A leucine set among aspartates and glutamates marks this site on the acyl carrier protein of an unclassified Candidatus Omnitrophota bacterium. The binder is a nanobody, numbered sequentially along its chain.

Target: MAVEQKVKEVLKKVLDIKESEIVPGAKLDESLGIDSTEMVEISVAIKKELGIPLKDNELKKSHSFNEIVAIIASKKPTGSSSHGLGCGCGH

Starting nanobody: DVQLVESGGGVVQPGGSLRLSCVASGYPVSDLSNGWYRQAPGKEREKVAHIYIYGGTRYADSAKGRFTISRDESKNTVYLQMNSLRPEDTAAYYCRAFRNDRGAPYWGQGTLVTVSS

Here is the predicted structure of the unmutated complex.
Amino acid sequence: MAVEQKVKEVLKKVLDIKESEIVPGAKLDESLGIDSTEMVEISVAIKKELGIPLKDNELKKSHSFNEIVAIIASKKPTGSSSHGLGCGCGH
Amino acid sequence: DVQLVESGGGVVQPGGSLRLSCVASGYPVSDLSNGWYRQAPGKEREKVAHIYIYGGTRYADSAKGRFTISRDESKNTVYLQMNSLRPEDTAAYYCRAFRNDRGAPYWGQGTLVTVSS
Repeated sequence: MAVEQKVKEVLKKVLDIKESEIVPGAKLDESLGIDSTEMVEISVAIKKELGIPLKDNELKKSHSFNEIVAIIASKKPTGSSSHGLGCGCGH
Repeated sequence: DVQLVESGGGVVQPGGSLRLSCVASGYPVSDLSNGWYRQAPGKEREKVAHIYIYGGTRYADSAKGRFTISRDESKNTVYLQMNSLRPEDTAAYYCRAFRNDRGAPYWGQGTLVTVSS
């Protein structure tokens, strides 16, 4: 499942909104009317659902959906390459 | 373009009520994602309430149970009903509209609410 779709699902769940309300290039606070508390809730949910290293203030309500996806996509998943020395030689 | 004009601000005692109005022109309110924001002296502007195009609403924790956002499509107006007002609600209140099709916000001029005895 793509990062974009996972982030959409988190927003829909946390905010109880329809996908049509997500405007990809618009700031979340302007388009969705979220506040700092709600942005913290979203950040916690993203970290939990996606299993990524995310600092408390990395995602801001002034970010757009696209910017959030880009920030998340820049994160290395725990299982991508961090400990591949033991089994990367199998092919 | 969307133009927004707020009204209904004033001075009220604690425990009182006010209804703010935001008259939109140039675009139907039924197709806008609308919100009310406030800014107290020396503080950052903060969300109070939001109403989505589909009609769902969200509120800041400070407003829940006391404030109600609504719209009247026949008057092209968004309202904020403020009950059980407290001194910390004192602020300039701003109407904001957002056009999802343009990805653009529009702001009103603001209306002042003072809650004091």

All structures and binding outcomes here are predicted from modeled complexes, not measured. Each variant is compared with its parent, the best design so far. Changes always refer to the binder.

N100P alters a CDR3 asparagine that rests against the target's Val23. Following this change, the binder is predicted to bind about as tightly as the parent, which is retained. Proline only grazes Val23, so close packing here seems to matter little.

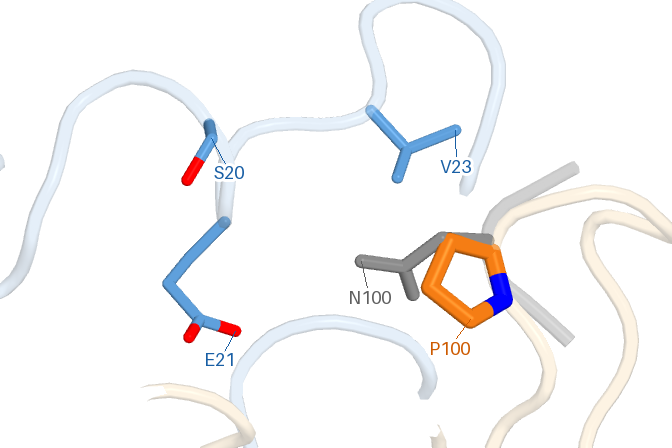
N100P near target Ser20, Glu21 and Val23, with the old side chain gray, the new one orange and target residues blue. Each close-up shows one of several predicted models, with close polar atoms joined by dashes; the text goes by what most predictions agree on, which may be fewer bonds.

Y52L replaces a CDR2 tyrosine that lies against the target's Ile17, Glu21 and Leu32 and hydrogen bonds to the Leu32 backbone. It probably leaves the binder binding far less tightly. No reliable pose emerges. Leucine is hydrophobic too, but it lacks the broad ring and the hydroxyl, and either could be needed.

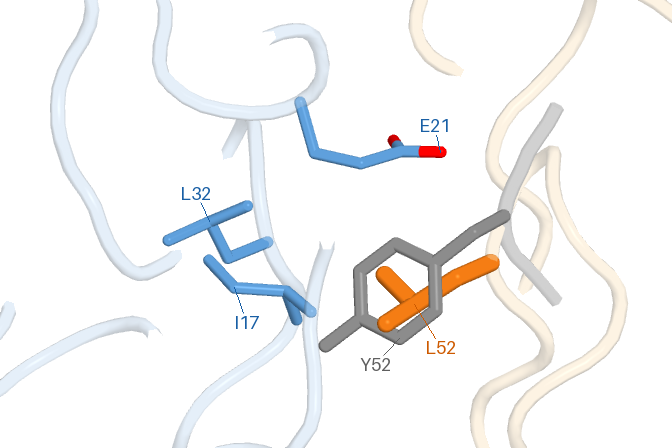
Y52L with target Ile17, Glu21 and Leu32.

N100F+P105A changes the CDR3 residues that touch the target's Val23 and Glu30, respectively. Judged against the parent, the pair greatly diminishes predicted binding. The model cannot place the binder with confidence, so it is unclear whether the bulky phenylalanine or the small alanine is responsible.

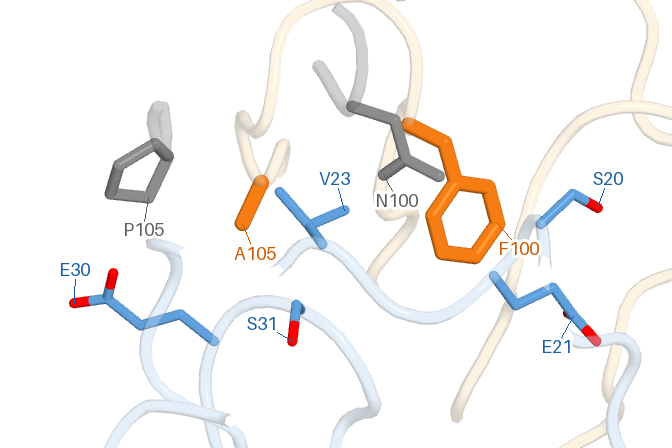
N100F+P105A with target Ser20, Glu21, Val23, Glu30 and Ser31.

R58W+P105E replaces that same proline beside the target's Glu30, along with a CDR2 arginine. The arginine forms a salt bridge with target Glu38, leans on Leu15 and hydrogen bonds to its backbone. With both changes present, the binder's hold is expected to loosen sharply. The pose is uncertain, but removing a positive charge and adding a negative one plausibly suits this acidic surface poorly.

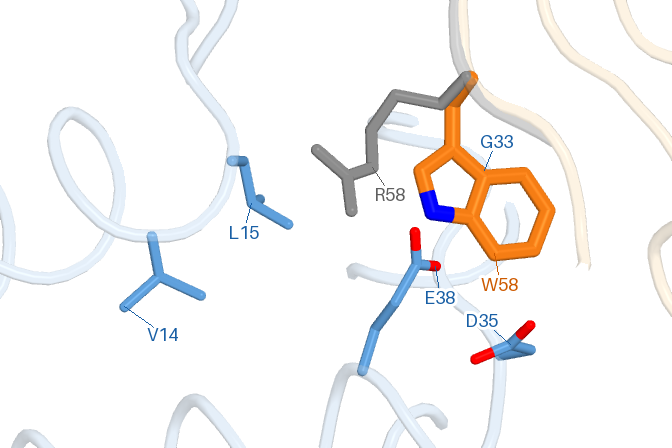
R58W laid onto the parent's pose, with target Val14, Leu15, Gly33, Asp35 and Glu38.

S33I+Y52R+P105L changes a CDR1 serine that hydrogen bonds to the target's Ser31 backbone, the tyrosine over Leu32 and the proline beside Glu30. Predicted affinity stands far below the parent's, and no dependable complex forms. Putting a charge against hydrophobic Ile17 and Leu32 is a likely cause, though the three changes are not separated.

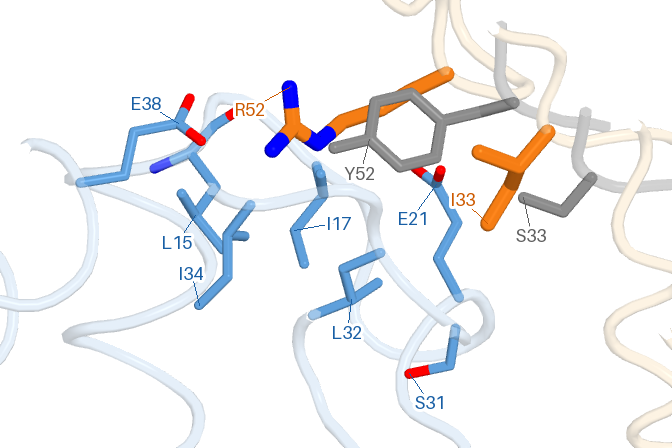
Y52R and S33I with target residues including Ile17, Glu21, Ser31 and Leu32.

Y59S shrinks a CDR2 tyrosine that has no lasting contact with the target. Modeled binding is essentially unaltered, and the parent stays. Serine makes no steady contact either, which suggests that this position lies outside the working interface.

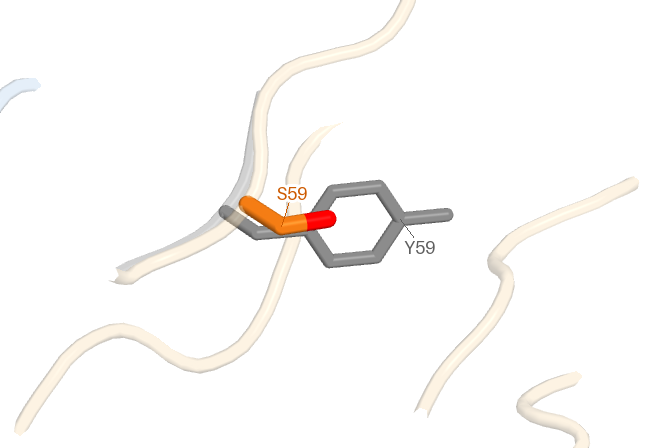
Y59S, with no target residue close enough to draw.

Y52F+R58Y+G103R removes the hydroxyl from the ring over the target's Leu32, replaces the arginine paired with Glu38, and enlarges a CDR3 glycine that brushes Val23 and Ala26. This binder is predicted to bind much less tightly, and its placement is unresolved. Losing polar anchors in CDR2 could explain that, as could crowding in CDR3.

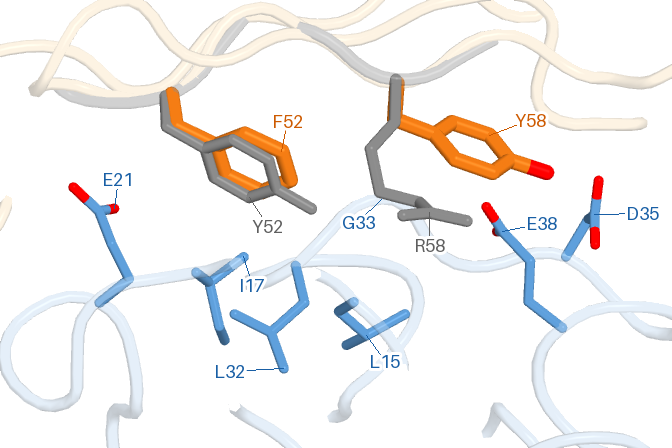
Y52F and R58Y laid onto the parent's pose, with target residues including Leu15, Ile17, Leu32 and Glu38.

H50M+R58S+R96Y again replaces the partner of the target's Glu38. It also changes a CDR2 histidine lying against target Leu32 and Gly33, and a CDR3 arginine that touches Glu30 and bonds to its backbone. The set probably leaves the binder binding less tightly.

Tyr96 preserves the Glu30 contacts, but Met50 keeps only Gly33 and Ser58 hardly reaches Glu38. Elsewhere, the binder's Lys47 loses its salt bridge to Asp35 and Ile53 its backbone bond to Glu21, while Tyr54 gains contact with Ser20. The weakened charge pairing may account for much of the decline.

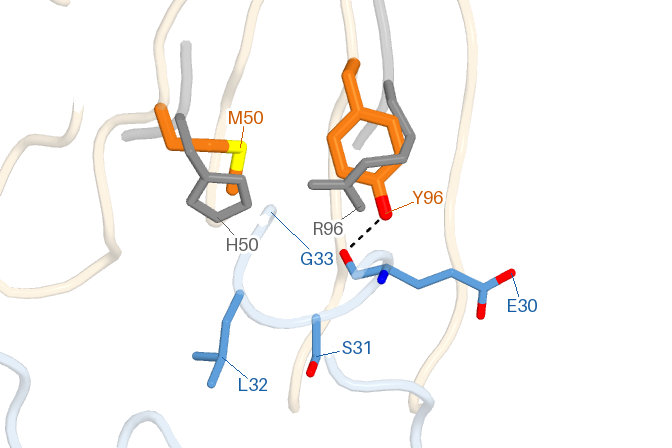
H50M and R96Y with target Glu30, Ser31, Leu32 and Gly33.

I53E+R58E puts acids at two CDR2 positions, one whose backbone bonds to the target's Glu21 and one that pairs with Glu38. Relative to the parent, it confers diminished binding in the model. There is no trustworthy pose to inspect, but repulsion from those target glutamates is a reasonable inference.

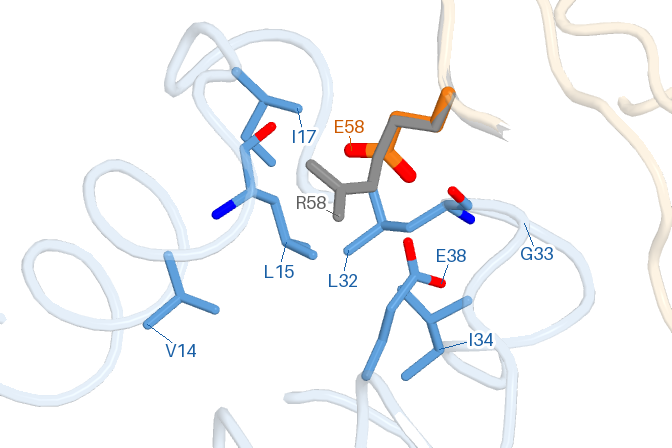
R58E laid onto the parent's pose, with target residues including Val14, Leu15 and Glu38.

Y54R replaces a CDR2 tyrosine that lies along the target's Lys18 and Glu21. Its side chain hydrogen bonds to the Asp16 backbone, and its own backbone to Glu21. With arginine here, the hold is expected to loosen, and the binding geometry is left in doubt. Even on an acidic target, a positive charge may be unwelcome next to Lys18, or the flat ring may simply fit better.

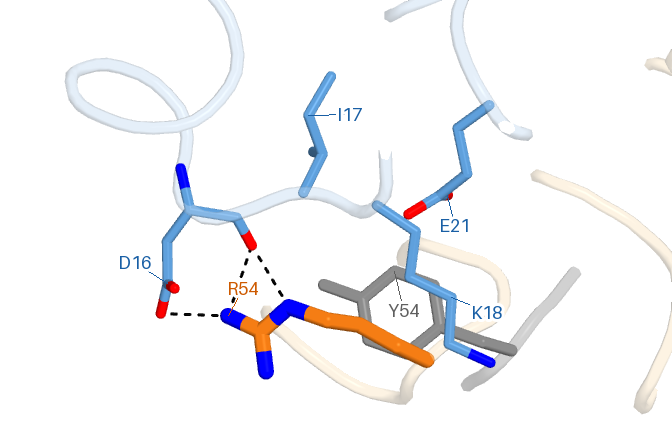
Y54R with target Asp16, Ile17, Lys18 and Glu21.

Y52F+I53L makes conservative changes to the CDR2 residues that hydrogen bond to the target's Leu32 and Glu21. Computed affinity stands below that of the parent. Phe52 keeps the packing against Ile17, Glu21 and Leu32 but cannot make the hydroxyl's bond, and Leu53 touches Glu21 without the backbone bond. The binder's Asn100 gains a bond to the Ser20 backbone, apparently too little to compensate. Shape alone seems insufficient here, although neither change is isolated.

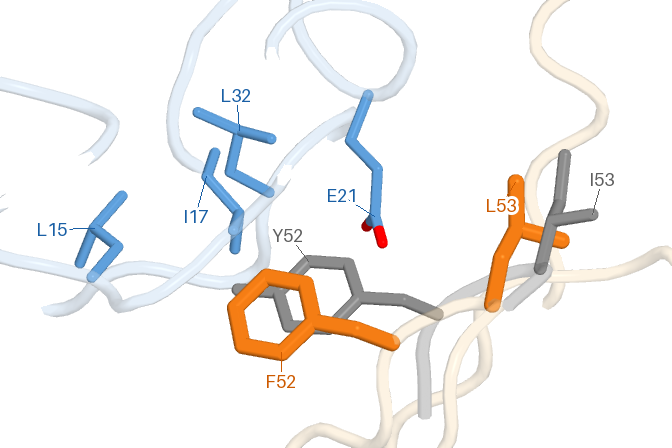
Y52F+I53L with target Leu15, Ile17, Glu21 and Leu32.

P105L, now alone, replaces the CDR3 proline against the target's Glu30. Predicted binding is enhanced, and this variant becomes the parent. Leucine still rests on Glu30, while the binder's Arg58 gains a bond to the Val14 backbone and Lys47 loses its salt bridge to Asp35. Leucine may cover the nonpolar stem of the glutamate better, though the contacts do not settle this. The result also points to the other changes as the trouble in S33I+Y52R+P105L.

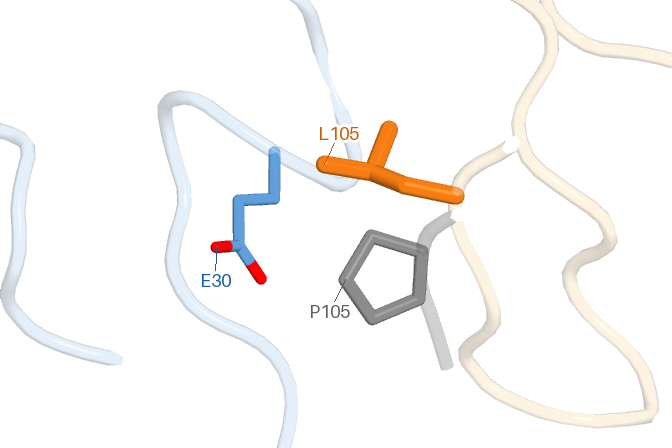
P105L with target Glu30.

S33I changes the CDR1 serine, which in this parent only skims the target's Ser31. Following the change, the binder is predicted to bind less tightly, so it is not kept. Isoleucine lightly touches Glu21, Ser31 and Leu32. Meanwhile the binder's Lys47 loses its packing against Gly33, His50 its contact with Leu32, and Tyr54 its backbone bond to Glu21. In this setting, the extra bulk may nudge its neighbors out of place.

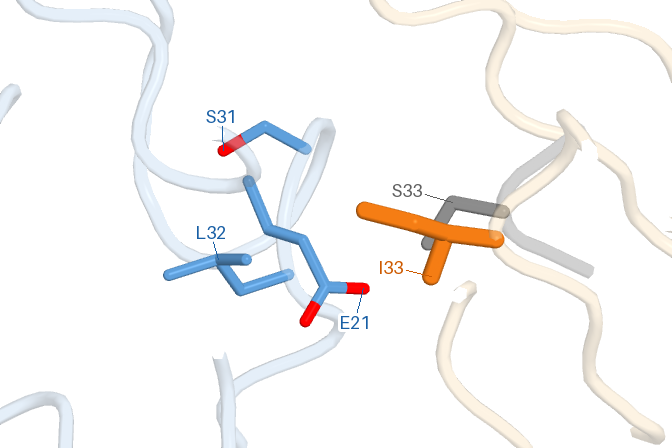
S33I with target Glu21, Ser31 and Leu32.

S33I+G56A+T57I combines the same change near the target's Ser31 with changes at two CDR2 positions that have no steady target contact. Together they probably leave the binder binding more tightly, and all three pass to the new parent.

Ala56 now meets the target's Asp16, Ile57 still has no steady partner, and Ile33 makes the same light contacts. The binder's Lys47 regains its Asp35 salt bridge and Asn100 bonds to the Ser20 backbone. Packing is lost between Lys47 and Gly33, His50 and Leu32, and Tyr52 and Glu21. Since S33I alone lowers predicted binding, the CDR2 pair makes the difference, perhaps by adding the Asp16 contact or settling the loop.

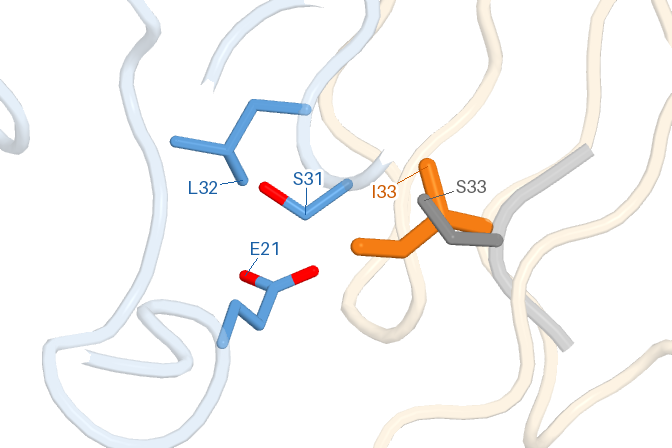
S33I from this variant, with target Glu21, Ser31 and Leu32.

Y52N+R58H+R96Y replaces the tyrosine over the target's Ile17 and Leu32 and two arginines. The binder's Arg58 now pairs with both Glu38 and Glu41, and Arg96 bonds to the backbones of Asp29 and Glu30. Judged against the parent, predicted binding is greatly diminished. No convincing pose remains, probably because aromatic packing and charge pairing are removed together.

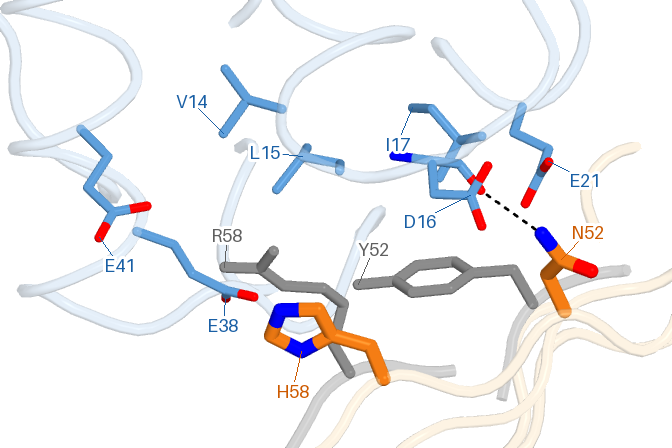
R58H and Y52N with target residues including Leu15, Ile17, Glu38 and Glu41.

N100P+G103A changes two CDR3 residues. The asparagine now bonds to the target's Ser20 and Glu21 backbones and touches Val23, while the glycine has no steady contact. With both changes present, the hold is expected to tighten, and both are kept. Pro100 only brushes Ser20 and Val23, and Ala103 just reaches Val23, so the contacts do not explain the gain. Both residues restrict backbone motion and may stiffen the loop. N100P made little difference in an earlier parent, but G103A is never tested alone.

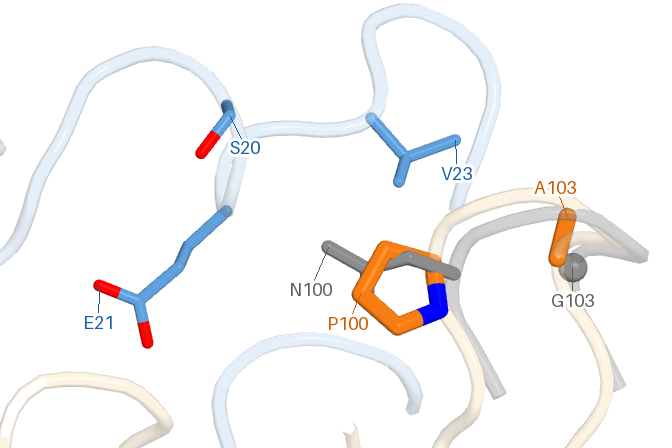
N100P+G103A with target Ser20, Glu21 and Val23.

This variant is the best overall and carries S33I+G56A+T57I+N100P+G103A+P105L. Its interface is modeled with confidence, and it is predicted to bind far better than the starting nanobody.

Final nanobody: DVQLVESGGGVVQPGGSLRLSCVASGYPVSDLINGWYRQAPGKEREKVAHIYIYGAIRYADSAKGRFTISRDESKNTVYLQMNSLRPEDTAAYYCRAFRPDRAALYWGQGTLVTVSS

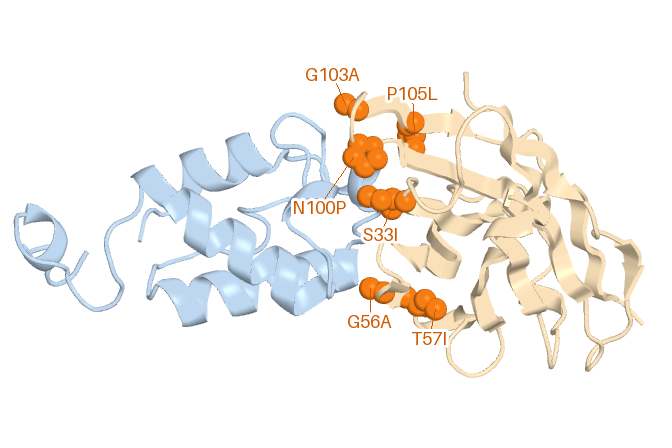
The final complex, with the target pale blue, the binder pale orange and side chains that differ from the start as orange spheres.

The predictions favor a binder with an aromatic center and positive charges facing the target's acids. In CDR2, Tyr52 covers the target's Ile17 and Leu32 and bonds to the Leu32 backbone. Tyr54 lies along Lys18 and Glu21, and the backbone of Ile53 bonds to Glu21. Arg58 pairs with Glu38 and Glu41, and framework Lys47 with Asp35 and Glu38. In CDR3, Arg96 bonds to the backbone at Asp29 and Glu30, while Phe98 covers Val23, Glu30 and Ser31. Lys47 and Phe98 are never varied, so their roles rest on contacts alone.

Around this core, the models favor modest nonpolar changes to the binder: leucine at 105, Ala56 with Ile57, and Pro100 with Ala103. Position 59 tolerates serine. They argue against Ile33 without the accompanying CDR2 changes, arginine at 54 and acids facing the target's glutamates. Every variant that gives up Tyr52 or Arg58 has weaker predicted binding, though Arg58 is only ever changed alongside other residues.